# Minibinder variants against the restriction enzyme BstVI

The starting design is a 63-residue helical minibinder that lays its second and third helices against BstVI, a type II restriction enzyme from Geobacillus stearothermophilus.

Target sequence: MNKQASGKDTGNRGAVTGGKQMDGFADMLTNLLSKVGISNHEVFTSEKPHLPGYFRATKKWDFLVVKTNDRGEKYLLAAVELKSHVGPSFGNNLNNRVEESLGSATDIWIAFREKAFKNSRAPWLGYLMLLEDCPQSTKPVKVDEPHFEVFPEFKNASYAKRYELFCRKIVLERKYTSSCLLMSDKQGGLQGIYKEPANDLKIYPFLYSLLTHVATEAALISSS

Starting design: MTEEERDRFVREIAGMSDEELRDEYRRVNDAYYRSDHPSPELAAQYQALKDELDDHLKEELRR

Binder helix 2 runs from target His213, Thr216 and Leu220, past the target loop carrying Arg121 and Ala122, to target Trp109 and Phe112. The end of this helix and the following loop hold target Arg174 through backbone hydrogen bonds. Binder helix 3 rests on target Tyr208, Leu211 and Thr212.

All structures and binding effects here are computed, so experiments might show something different. Each design is made from and compared with the reference, the best design up to that point.

## 1. Arg26Ala

Let's talk about Arg26Ala. In binder helix 2, Arg26 forms a salt bridge with target Glu217 and lies against target Leu220 and Arg121. The change is predicted to help binding and is carried forward. Alanine still touches Arg121, and relief from neighbouring positive charges probably outweighs the lost salt bridge.

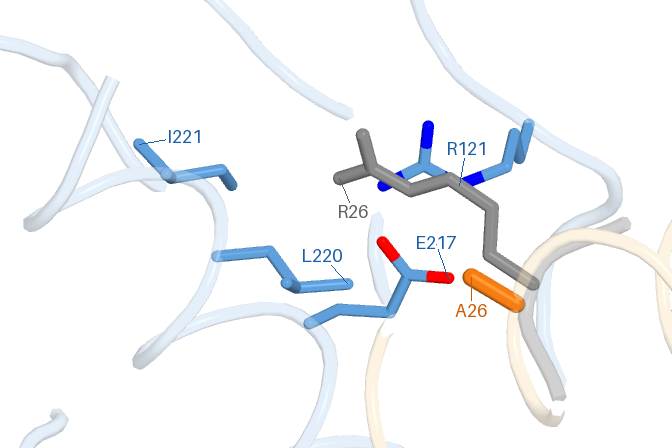
Arg26Ala with the old side chain in gray, the new one in orange, and target Arg121, Glu217, Leu220 and Ile221 in blue. In every panel, a dashed line is a polar contact in that particular model; the text goes by what most predictions agree on, which may be fewer bonds.

## 2. Leu57Thr

Leu57, in binder helix 3, sits against target Tyr208, Leu211 and Thr212. With Leu57Thr, predicted binding deteriorates sharply versus the reference. The binder can no longer be placed reliably, which suggests that threonine is too short and polar for this largely hydrophobic patch.

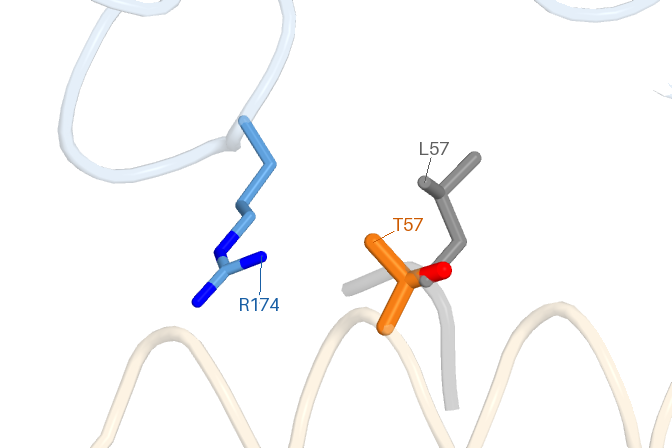
Leu57Thr, with the reference laid onto the new pose and target Arg174 drawn.

## 3. His37Asp + Leu53Ala

Binder loop residue His37 grazes target Arg174, while Leu53 in helix 3 rests on target Thr212. If we introduce His37Asp + Leu53Ala, we see tighter predicted binding, and both changes join the reference. Asp37 remains at the fringe of Arg174, and Ala53 hardly reaches Thr212. A negative charge near the arginine may help, as may less bulk on helix 3, but their effects cannot be separated.

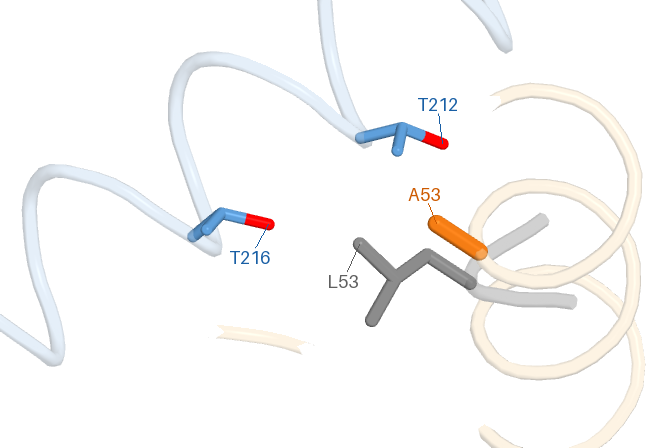
Leu53Ala with target Thr212 and Thr216.

## 4. Asp23Glu

Consider Asp23Glu, at a binder helix 2 position that only brushes target Leu220. It is predicted to hurt binding badly. Glutamate makes the same marginal contact, but binder Tyr25 loses its hydrogen bond and packing with target His213, and binder Tyr33 leaves target Arg174. A new hydrogen bond from binder Arg34 to the backbone of target Ser120 apparently does not compensate. The local contacts do not explain these shifts.

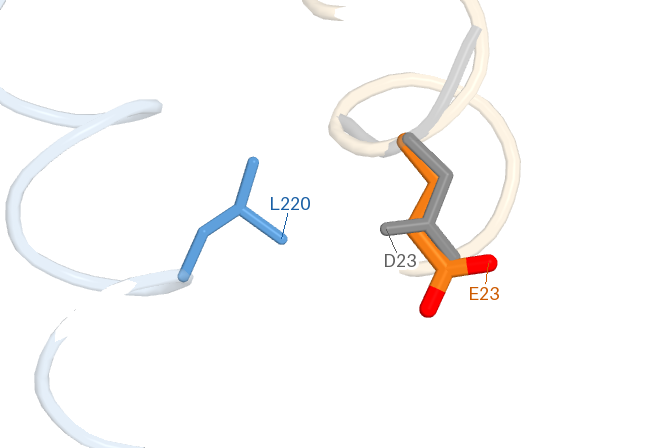
Asp23Glu with target Leu220.

## 5. Arg8Val + Lys58Glu

Arg8, in binder helix 1, has no lasting contact with the target, whereas Lys58 in helix 3 lies on target Tyr208. With Arg8Val + Lys58Glu, modelled binding falls below the reference. Val8 stays out of the interface and Glu58 still meets Tyr208. The cost could come from the charge reversal, an effect of valine on helix 1, or both.

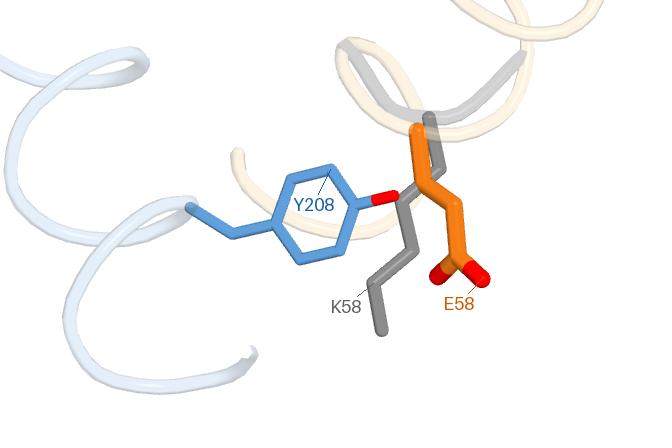
Lys58Glu with target Tyr208.

## 6. Arg34Phe

Arg34 closes binder helix 2 and leans on target Phe112. If we introduce Arg34Phe, predicted binding is much looser, and no dependable binding position emerges. Although aromatic rings can pair well, this site may need the flexibility of arginine or its positive charge beside the target's ring.

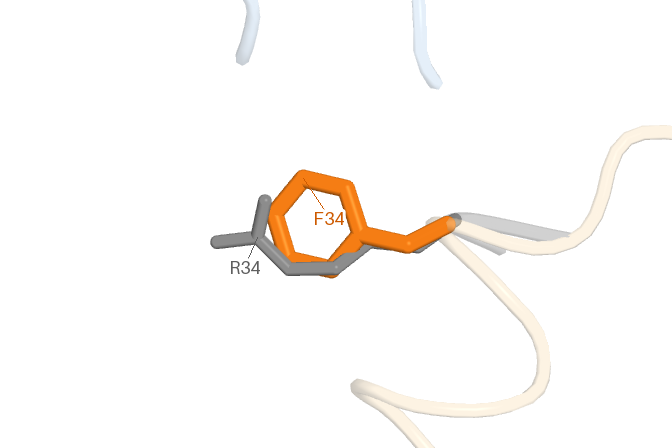
Arg34Phe, with the reference laid onto the new pose and no target residue near enough to draw.

## 7. Ser35Tyr + Leu61Tyr

Let's turn to Ser35Tyr + Leu61Tyr. Binder loop residue Ser35 hydrogen-bonds through its backbone to target Arg174, and Leu61 in helix 3 skims target Tyr208 and Leu211. The pair is predicted to hurt binding severely and leaves the binder's placement uncertain. A bulky ring might distort the loop or crowd helix 3, though neither change is tested alone.

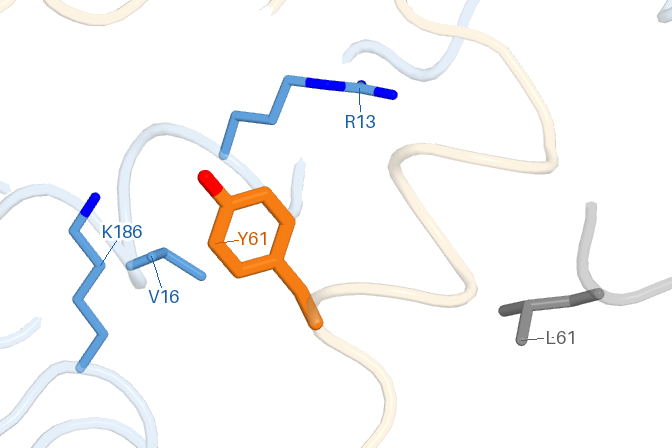
Leu61Tyr, with the reference laid onto the new pose and target Arg13, Val16 and Lys186 drawn.

## 8. Tyr32Phe

Tyr32, in binder helix 2, lies against target Arg174 and hydrogen-bonds to it through the backbone. With Tyr32Phe, computed binding weakens relative to the reference. Phenylalanine keeps those interactions, yet binder Tyr25 trades target His213 for Thr212, and binder Ala26 leaves target Arg121. The hydroxyl may indirectly help to seat helix 2.

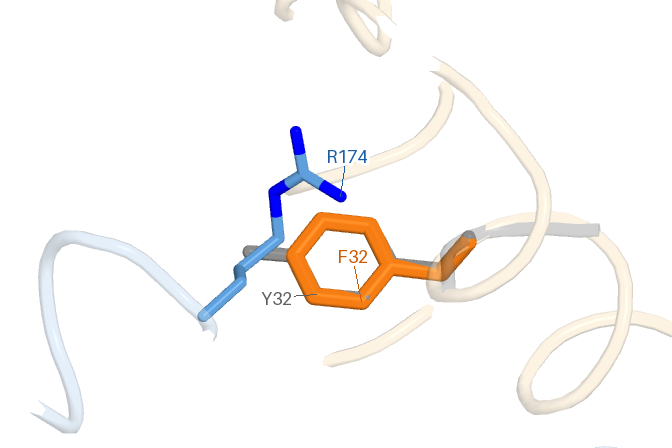
Tyr32Phe with target Arg174.

## 9. Ala53Gln

Ala53, in binder helix 3, makes only glancing contact with target Thr212. If we introduce Ala53Gln, predicted binding stays about level, and the reference keeps alanine. Glutamine packs against Thr212 and hydrogen-bonds to target Thr216, but the cost of ordering a flexible polar side chain and removing its water may cancel the gain.

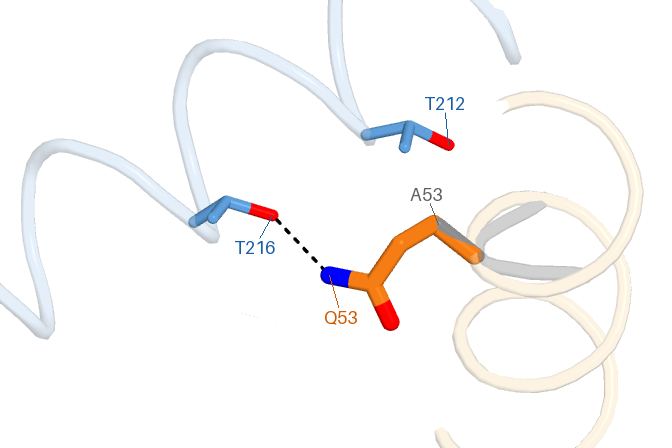
Ala53Gln with target Thr212 and Thr216.

## 10. Lys58Met

Let's talk about Lys58Met, which removes the charge from the binder helix 3 residue lying on target Tyr208. It is predicted to hurt binding greatly, with no well-defined complex. Since the design carrying glutamate here keeps the Tyr208 contact, a charged, water-friendly tip may suit this position better than a wholly nonpolar chain.

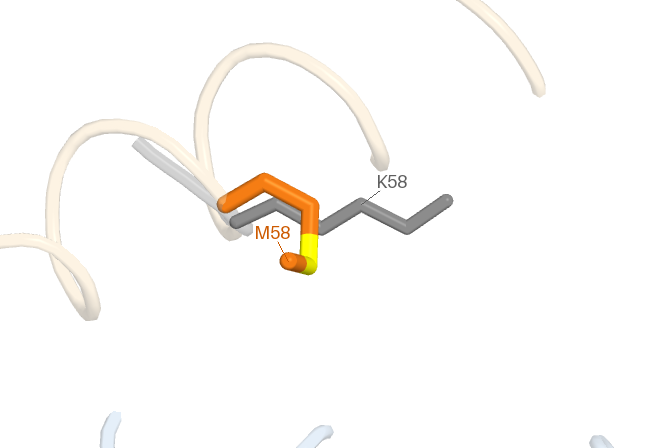
Lys58Met, with the reference laid onto the new pose and no target residue within drawing range.

## 11. Asp54Ile

Asp54, in binder helix 3, hydrogen-bonds to target Thr212. With Asp54Ile, predicted binding improves, and this design becomes the reference. Isoleucine gives up the hydrogen bond and packs against both Thr212 and target Tyr208. A branched hydrophobic side chain probably suits the threonine methyl and aromatic ring better than a partly buried charge does.

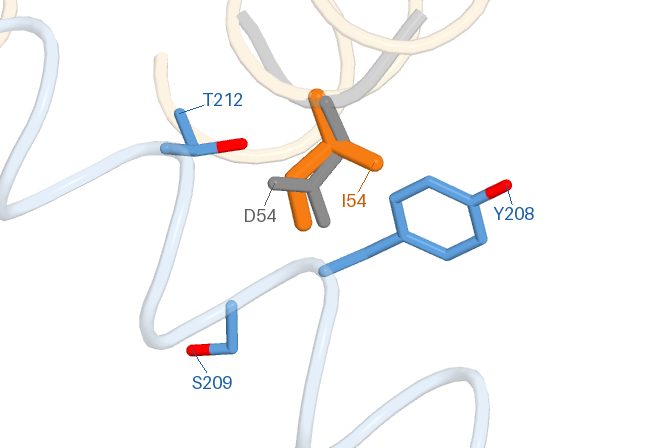
Asp54Ile with target Tyr208, Ser209 and Thr212.

## 12. Asn29Ala

In the reference, Asn29 of binder helix 2 lightly touches target Ala122 and His213. If we introduce Asn29Ala, we see looser modelled binding. Alanine makes no persistent target contact, although binder Tyr33 now reaches Ala122. Asparagine may fill a small polar gap more usefully than its faint contacts suggest.

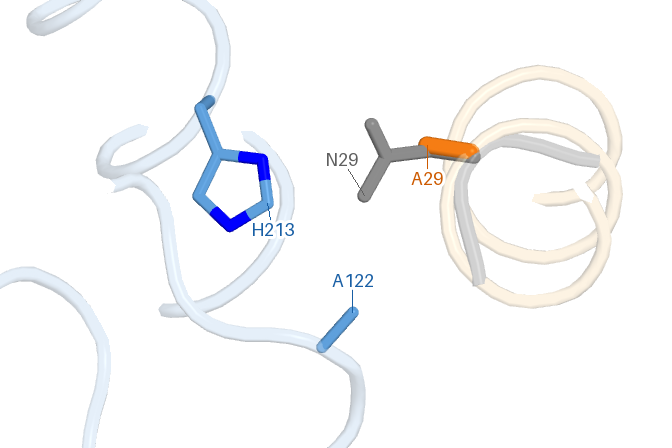
Asn29Ala with target Ala122 and His213.

## 13. Asp30Tyr

Consider Asp30Tyr. Asp30, in binder helix 2, sits against target Arg121 and hydrogen-bonds to the backbone of target Ala122. The change is expected to hurt binding heavily. Tyrosine moves onto target Phe112, binder Arg34 loses that contact, and binder Tyr25 loses its hydrogen bond to target His213. Binder Tyr33 and Leu57 gain packing on target Ala122 and Tyr208 respectively, which seemingly cannot replace an acidic anchor on the arginine-bearing loop.

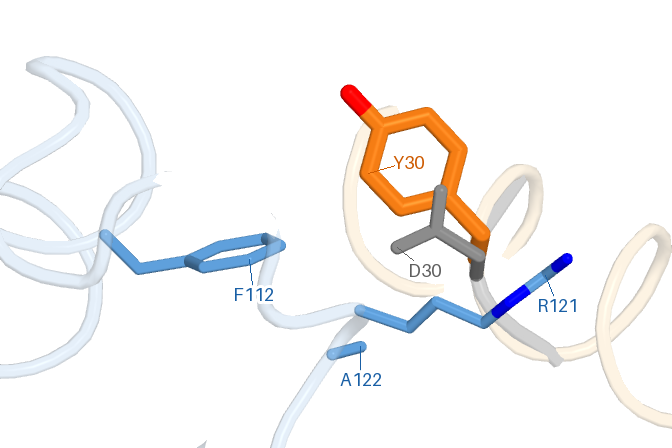
Asp30Tyr with target Phe112, Arg121 and Ala122.

## 14. Tyr32Asp + Ser35Asp

Binder Tyr32 and Ser35, where helix 2 meets the loop, offer backbone hydrogen bonds to target Arg174, and Tyr32 also packs against it. With Tyr32Asp + Ser35Asp, predicted binding drops far below the reference, and the docking becomes unreliable. Acids might seem natural partners for arginine, but ring packing and backbone shape probably matter more here. Either change could be responsible.

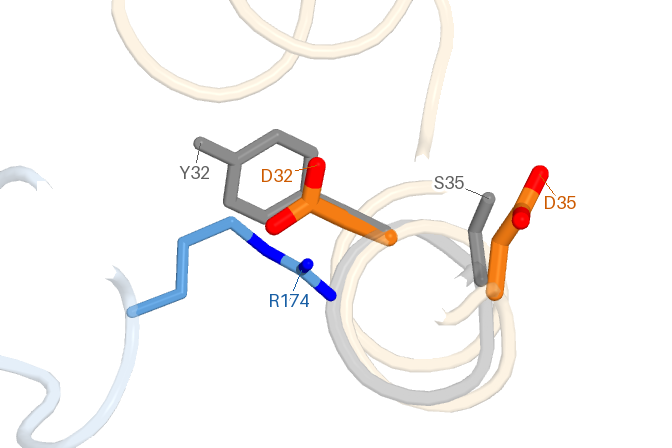
Tyr32Asp + Ser35Asp with target Arg174.

## 15. Tyr33Phe

Tyr33, in binder helix 2, nestles among target Trp109, Arg174 and Thr177. If we introduce Tyr33Phe, computed binding holds roughly steady, and the reference retains tyrosine. Phenylalanine keeps the same partners, while binder Ile54 picks up target Ser209. The ring appears to do the work, with little need for the hydroxyl.

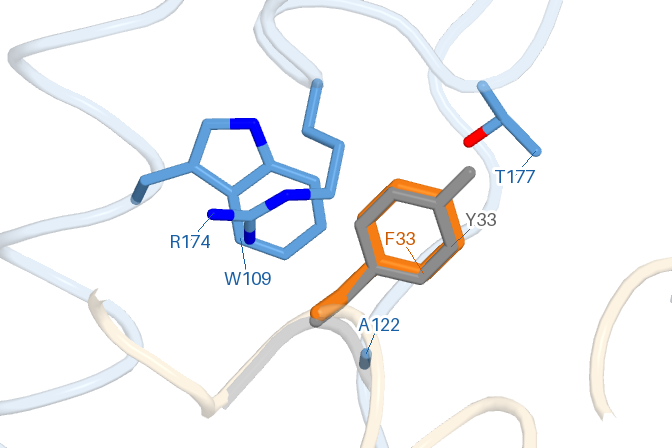
Tyr33Phe with target Trp109, Ala122, Arg174 and Thr177.

## 16. Arg22Phe

Let's look at Arg22Phe, early in binder helix 2, where arginine lies along target Thr216 and Ala219. It is predicted to hurt binding. Phenylalanine retains only Thr216. Binder Ile54 gains target Ser209, but binder Tyr25 loses its hydrogen bond to target His213 and binder Ala26 leaves target Arg121. A rigid ring may follow this surface less well and shift the helix.

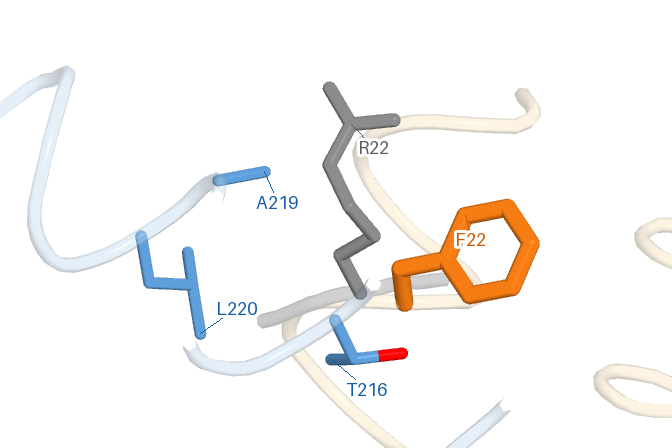
Arg22Phe with target Thr216, Ala219 and Leu220.

## 17. Tyr33Thr

Tyr33Thr removes the binder helix 2 ring that contacts target Trp109, Arg174 and Thr177. Predicted binding deteriorates steeply versus the reference, and no trustworthy arrangement of the complex remains. Given that phenylalanine is tolerated, threonine is probably too small to span these residues.

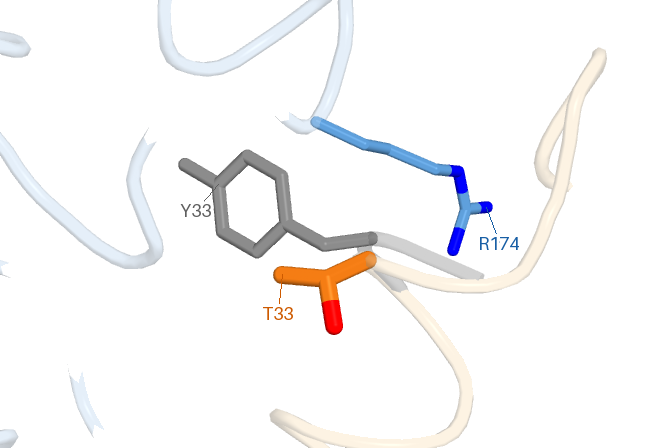
Tyr33Thr, with the reference laid onto the new pose and target Arg174 drawn.

## 18. Tyr32Gln + Tyr33Glu

These neighbouring tyrosines of binder helix 2 both rest on target Arg174, and Tyr33 also reaches target Trp109 and Thr177. If we introduce Tyr32Gln + Tyr33Glu, we see far looser predicted binding, with the binder's position in doubt. Flexible polar chains likely cannot replace the broad aromatic surfaces, although the share of each change is unknown.

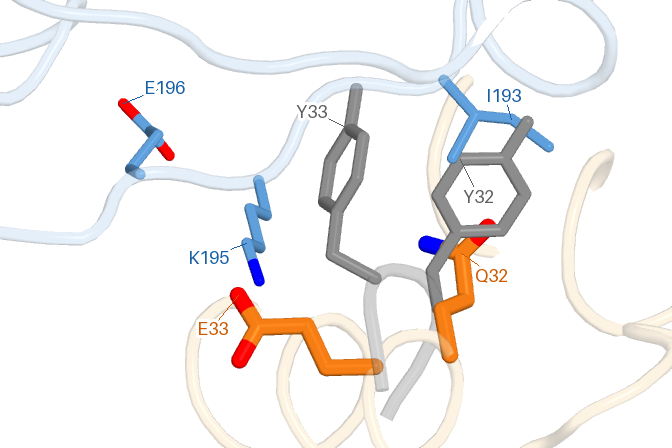
Tyr32Gln + Tyr33Glu, with the reference laid onto the new pose and target Ile193, Lys195 and Glu196 drawn.

## 19. Tyr25Leu

Let's talk about Tyr25Leu. Tyr25, in binder helix 2, hydrogen-bonds to target His213 and packs against it and target Thr216. The change is predicted to hurt binding. Leucine merely grazes target Thr212 and Thr216, presumably lacking the reach and hydroxyl to engage His213. Binder Arg22, Tyr33 and Leu61 gain contacts with target Leu220, Ala122 and Lys35 respectively, apparently without making up the loss.

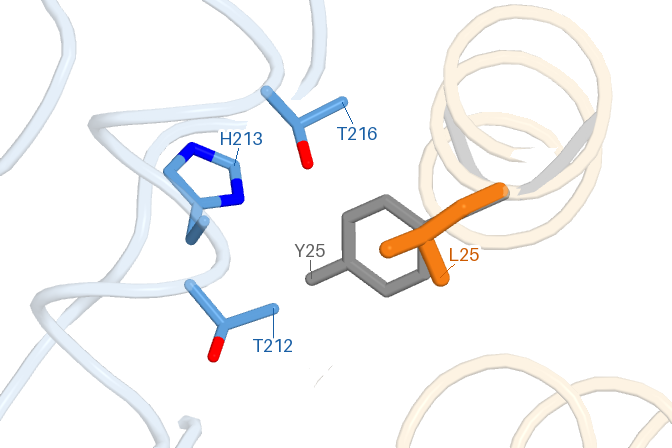
Tyr25Leu with target Thr212, His213 and Thr216.

## The best design

The best of the series is design 11, which carries Arg26Ala + His37Asp + Leu53Ala + Asp54Ile. Its predicted binding is far better than that of the starting design, and its interface is modelled with confidence.

Final sequence: MTEEERDRFVREIAGMSDEELRDEYARVNDAYYRSDDPSPELAAQYQALKDEAIDHLKEELRR

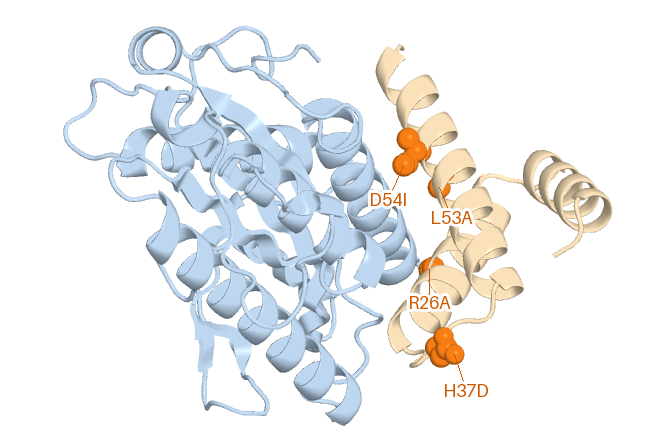
The whole final complex, with the target in pale blue, the binder in pale orange and side chains that differ from the start as orange spheres.

## What this target wants from a binder

The predictions favor an aromatic face on binder helix 2: tyrosine at 25 for target His213, tyrosine at 32 against target Arg174, and tyrosine or phenylalanine at 33 among target Trp109, Arg174 and Thr177. The backbones of binder residues 32, 35 and 36, together with binder Pro38, complete the hold on Arg174.

Near target Arg121 and Ala122, they favor alanine over arginine at binder position 26, asparagine at 29 and aspartate at 30. Arginine is preferred to phenylalanine at binder positions 22 and 34.

Against target Tyr208, Leu211 and Thr212, they favor the binder's hydrophobic Ile54 and Leu57, with Lys58 alongside. Binder Asp37 and Ala53 are supported only as a pair, and glutamine serves about as well at 53.

The predictions argue against replacing the binder's interface tyrosines with nonaromatic residues, putting a ring at 30, or using threonine at 57 or methionine at 58. Even conservative changes call for care, since Asp23Glu and Tyr32Phe keep their local contacts yet weaken predicted binding.